The surface this binder covers lies on a thioredoxin-like fold domain-containing protein from Gammaproteobacteria. It spans a helical stretch, the strands beside it and nearby loops, and it mixes hydrophobic side chains with arginines and histidines.

Target sequence: MRITLVKKVLADGQDCRKCRDVMERLERGDHLGRIDRILVADERNPGSAGWMVAQHYGVESAPFFVVHHDDGSEQVYTVFLAFVRDVLEPLGRPSP

The starting design is a helical minibinder of 94 residues: SKTKRDIATLIKIFEKVFGKAVGKVVSKKEAKKLDKEFERKAAKAMKASPNKDAPVLAAVAIGGFKLAVKEYMKTGSPKKAAALFKQALKNFMQ

The binder's third helix lies across the target's T4, A49, M52, H56, Y57 and H68, and its D53 forms salt bridges with target R2 and R37. Its fourth helix meets target R37, L39, G47, S48 and M52. Every structure here, and every gain, loss or lack of change in binding, is computed rather than measured. Each design edits the running best binder and is compared with it.

## Design 1: A88L

Binder A88, in the fourth helix, rests against target M52. How does A88L change affinity for the target?

Result: It probably lowers it, so the starting design remains the running best. The leucine lies against target G47 instead of M52, and that exchange may be a poor one in this setting.

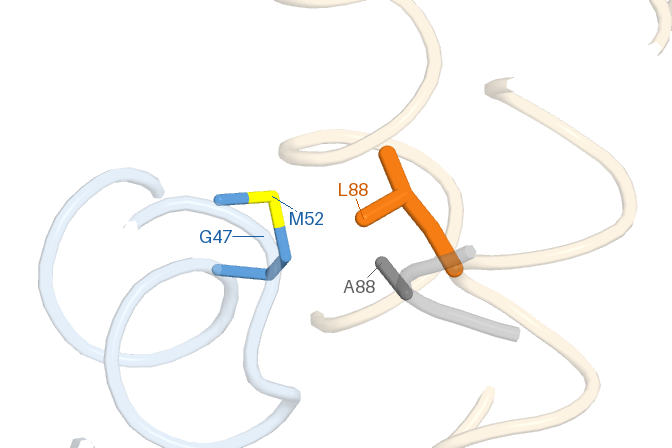
A88L beside target G47 and M52, with the old side chain gray, the new one orange and the target's residues blue. Throughout, dashed lines are the polar contacts of just the one model drawn; the text goes by what most predictions agree on, which may be fewer bonds.

## Design 2: K70L

Binder K70, in the third helix, only grazes target Q55. What does K70L do to binding?

Result: It leaves predicted binding about the same and is not kept. The leucine finds no lasting contact, which suggests that this position contributes little to the interface.

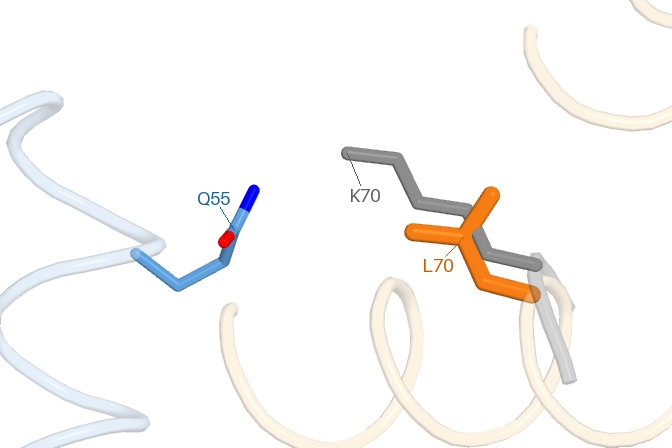
K70L with target Q55.

## Design 3: V60W

Binder V60, in the third helix, sits against target A49 and M52. Does binding rise after V60W?

Result: No, it is predicted to fall sharply, and valine stays. The binder can no longer be placed reliably on the target. Tryptophan is probably too bulky for the space between the helices.

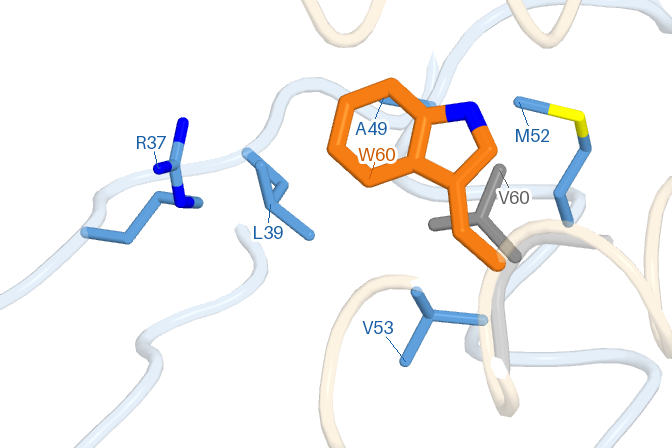
V60W among target R37, L39, A49, M52 and V53.

## Design 4: G63A

Binder G63, in the third helix, lightly brushes target M52, Q55 and H56. Would you expect G63A to improve or spoil binding?

Result: It improves predicted binding and joins the running best. The alanine packs against target M52, although binder V56 loses its packing with target T4, and binder V60 with target A49. The added methyl group may fill a small gap, and alanine also favors a helix more than glycine does.

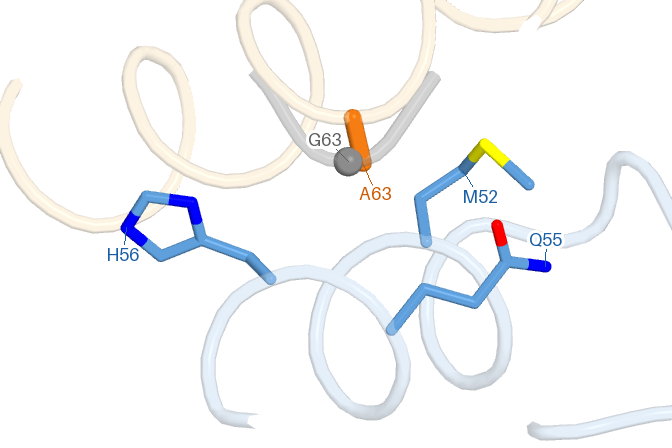
G63A with target M52, Q55 and H56.

## Design 5: V56H

Binder V56, early in the third helix, now only skims target T4, L39, V53 and H68. Does V56H leave binding intact?

Result: No, it severely impairs modelled binding and is dropped. No dependable bound arrangement emerges, perhaps because the rigid imidazole ring fits poorly against the target's strands.

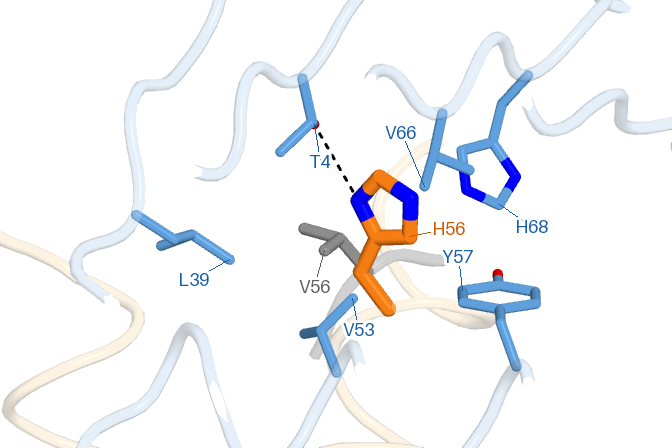
V56H among target T4, L39, V53, Y57, V66 and H68.

## Design 6: V56D

Binder V56 still makes only glancing contact with target T4, L39, V53 and H68. How does V56D change affinity?

Result: It probably raises it, and the running best now carries G63A+V56D. The aspartate hydrogen-bonds to target T4 and H68 and packs against T4 and L39. A short carboxylate seems well suited to the threonine hydroxyl and histidine ring, to which valine's side chain cannot hydrogen-bond.

Elsewhere, binder D53 gains packing with target R37, and binder V60 with target A49. Binder A59 eases off target Y57, binder A88 eases off target M52, and binder K52 comes close to the like charge of target R2.

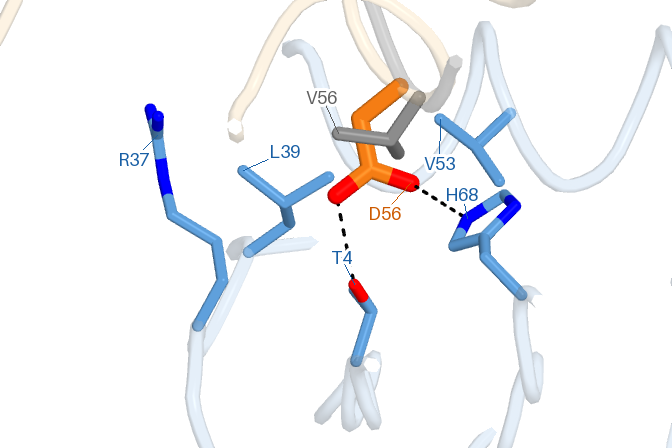
V56D with target T4, R37, L39, V53 and H68.

## Design 7: G64A

Binder G64, in the third helix, just reaches target M52. What does G64A do to binding?

Result: It leaves computed binding essentially unchanged, so glycine stays. The alanine also only grazes target M52. Unlike the methyl group at binder position 63, this one apparently has no useful gap to fill.

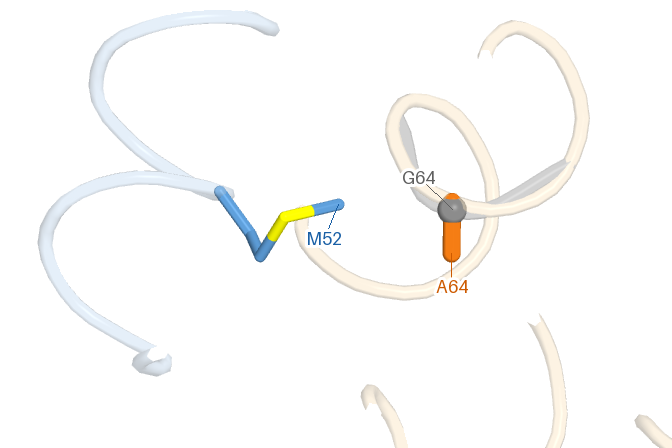
G64A beside target M52.

## Design 8: L67Q

Binder L67, in the third helix, leans on target M52. Does binding rise after L67Q?

Result: No, it stays about flat in the prediction, and leucine is retained. The glutamine still packs against target M52 and adds a hydrogen bond to target Q55. That bond may only repay the cost of taking the polar groups away from water.

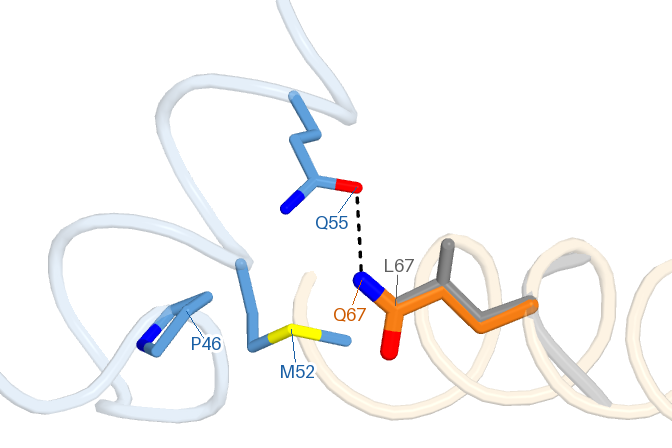
L67Q with target P46, M52 and Q55.

## Design 9: K52Q+A59Y

Binder K52, in a loop, packs against target R2 and makes a backbone hydrogen bond to it, with their positive charges close together. Binder A59, in the third helix, rests on target H56. Does K52Q+A59Y tend to improve or spoil binding?

Result: It is predicted to spoil it badly, and neither edit is kept. The binder's placement becomes uncertain. Tyrosine may crowd the target's helix, but its effect cannot be separated from the loss of the lysine.

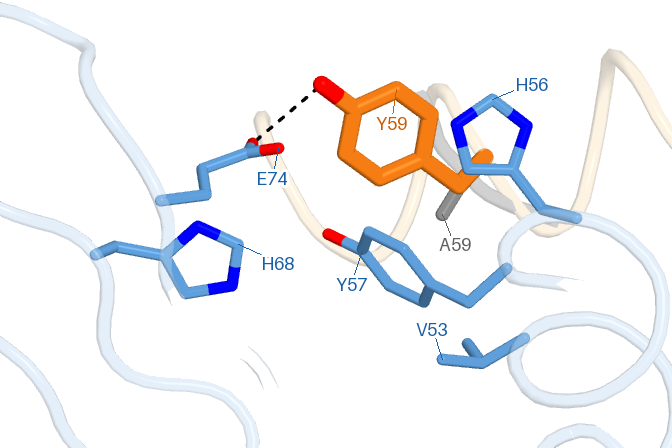
A59Y among target V53, H56, Y57, H68 and E74.

## Design 10: A59Q+N91T

Binder A59 touches target H56, while binder N91, in the fourth helix, hydrogen-bonds to the backbone of target G47. Does A59Q+N91T leave binding intact?

Result: No, predicted binding is greatly impaired, and both edits are discarded. There is no reliable complex to inspect. Glutamine may be too large, threonine may be too short to reach the target's backbone, or both.

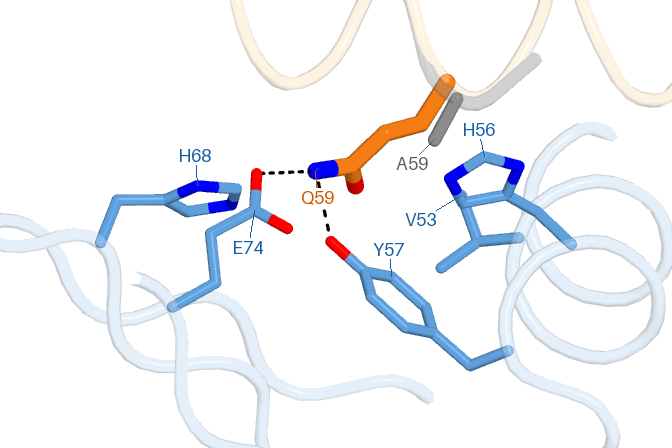
A59Q among target V53, H56, Y57, H68 and E74.

## Design 11: D56E

Binder D56 hydrogen-bonds to target T4 and H68 and lies against T4 and L39. How does D56E change affinity?

Result: It probably lowers it a great deal, so aspartate stays. The binder no longer settles convincingly on the target. Glutamate keeps the charge but adds a methylene group, which suggests that the carboxylate's exact reach matters.

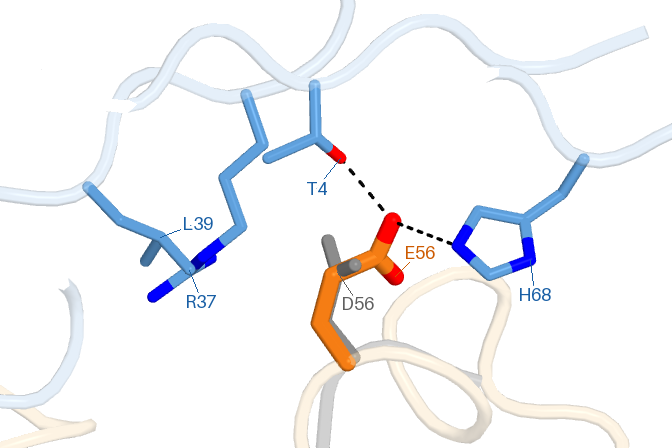
D56E with target T4, R37, L39 and H68.

## Design 12: E39R

Binder E39, in the second helix, has only marginal contact with target H56. What does E39R do to binding?

Result: It makes little difference to modelled binding and is not adopted. The arginine's contact with target H56 is just as faint, so the position seems too peripheral for this charge reversal to matter.

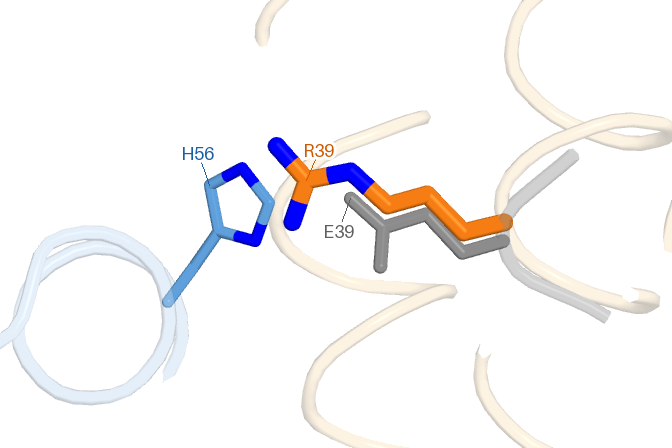
E39R beside target H56.

## Design 13: D56S

Binder D56 links target T4 and H68 through hydrogen bonds and packs with T4 and L39. Does binding rise after D56S?

Result: No, computed binding falls steeply, and aspartate stays. Serine keeps the hydrogen bond to target T4 but loses the bond to H68 and the packing. Binder K52 also moves its charge away from target R2. The small, neutral side chain is probably unable to span the site.

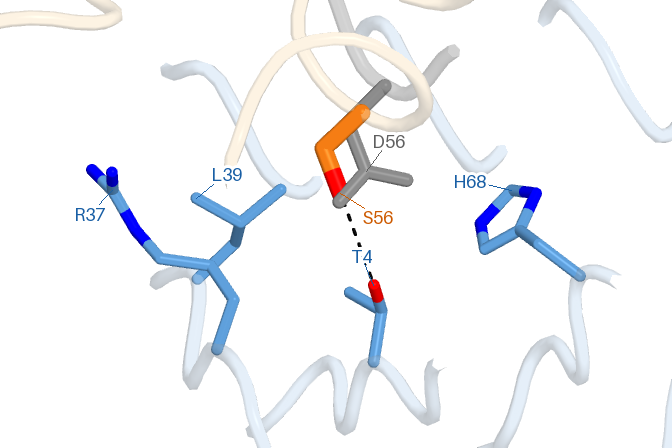
D56S with target T4, R37, L39 and H68.

## Design 14: K52E+V60A

Binder K52 lies along the like-charged target R2, with a backbone hydrogen bond to it, and binder V60 packs against target A49 and M52. Would you expect K52E+V60A to improve or spoil binding?

Result: It is predicted to spoil it severely, and the pair is dropped. No trustworthy placement is found. Glutamate might be expected to attract the arginine, while alanine gives up hydrophobic bulk, but either edit could be responsible.

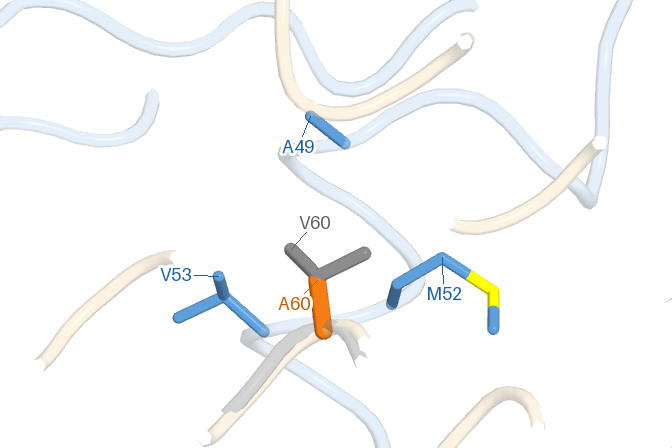
V60A with target A49, M52 and V53, the variant laid onto the earlier design's pose.

## Design 15: E39K+V60I

Binder E39 brushes target H56, and binder V60 nestles against target A49 and M52. Does E39K+V60I leave binding intact?

Result: No, it impairs predicted binding, and neither edit is kept. The lysine has no stable contact, while the isoleucine keeps target A49 and M52 and adds V53. Binder A88 regains target M52, binder D53 loses its packing with target R37, and the charge of binder K52 moves away from target R2. The larger isoleucine may shift the helix, though it is not tested alone.

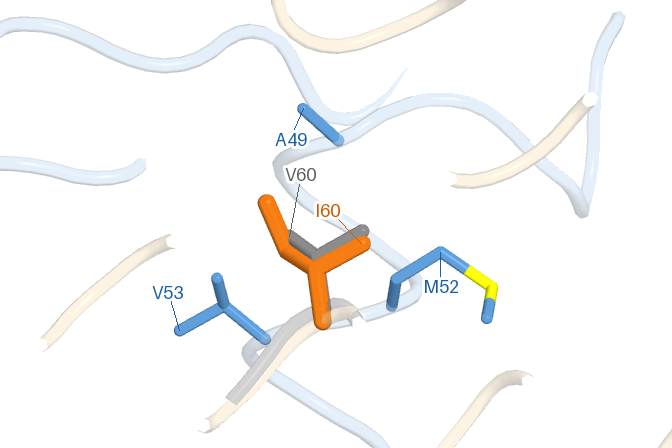
V60I with target A49, M52 and V53.

## Design 16: V25E+A88L

Binder V25 sits in a loop with no lasting target contact, and binder A88 now only grazes target G47 and M52. How does V25E+A88L change affinity?

Result: It probably raises it, and both edits enter the running best. The leucine packs against target G47 and M52, the glutamate makes no steady contact, and binder D53 loses its packing with target R37.

In design 1, A88L was unfavorable and packed only against target G47. The intervening G63A and V56D may let it reach M52 as well. V25E could also act indirectly, so neither edit can take the credit alone.

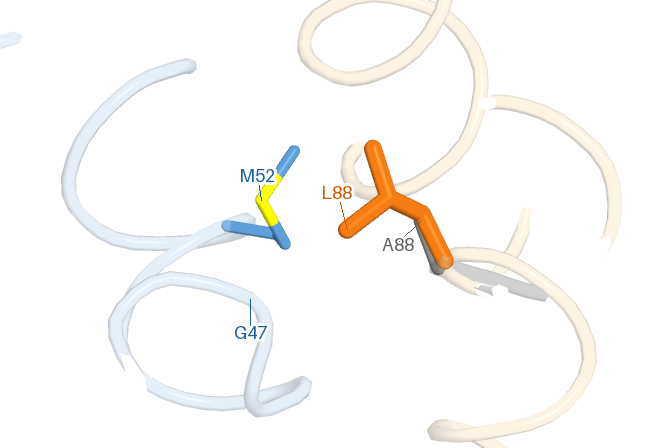
A88L with target G47 and M52.

## The overall best design

Design 16 is the overall best, carrying V25E+V56D+G63A+A88L. It is predicted to bind far better than the starting design, and its interface is modelled with confidence.

Its sequence: SKTKRDIATLIKIFEKVFGKAVGKEVSKKEAKKLDKEFERKAAKAMKASPNKDAPDLAAVAIAGFKLAVKEYMKTGSPKKAAALFKQLLKNFMQ

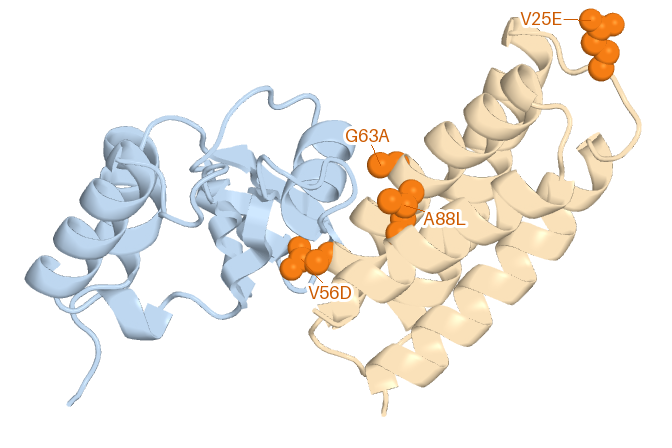
The whole final complex, with the target pale blue, the binder pale orange and the side chains that differ from the start as orange spheres.

## What this target wants from a binder

Against the target's strands, the predictions favor precisely placed acidic side chains. Binder D53 pairs with target R2 and R37, and binder D56 hydrogen-bonds to target T4 and H68. At position 56, aspartate fares better than valine, while histidine, glutamate and serine all bring large predicted losses.

Against the target's helix, they favor compact nonpolar side chains: binder A59 on target H56, binder V60 on target A49 and M52, and binder A63 on target M52 and H56. Leucine and glutamine serve about equally at binder position 67. Leucine at binder position 88 appears to depend on context, and in the best design it touches both target G47 and M52.

The remaining contacts are never tested by a single edit: binder K52 with target R2, binder P55 with target H68, binder I62 with target H56, binder N91 with the backbone of target G47, and binder F92 with target R37 and L39. The single edits at binder positions 39, 64 and 70 make little predicted difference.

The predictions argue against tryptophan at binder position 60. Less firmly, because the evidence comes from paired edits, they also argue against otherwise resizing V60 or enlarging A59. They favor side chains that fit the available space, since an added contact does not always bring a predicted gain.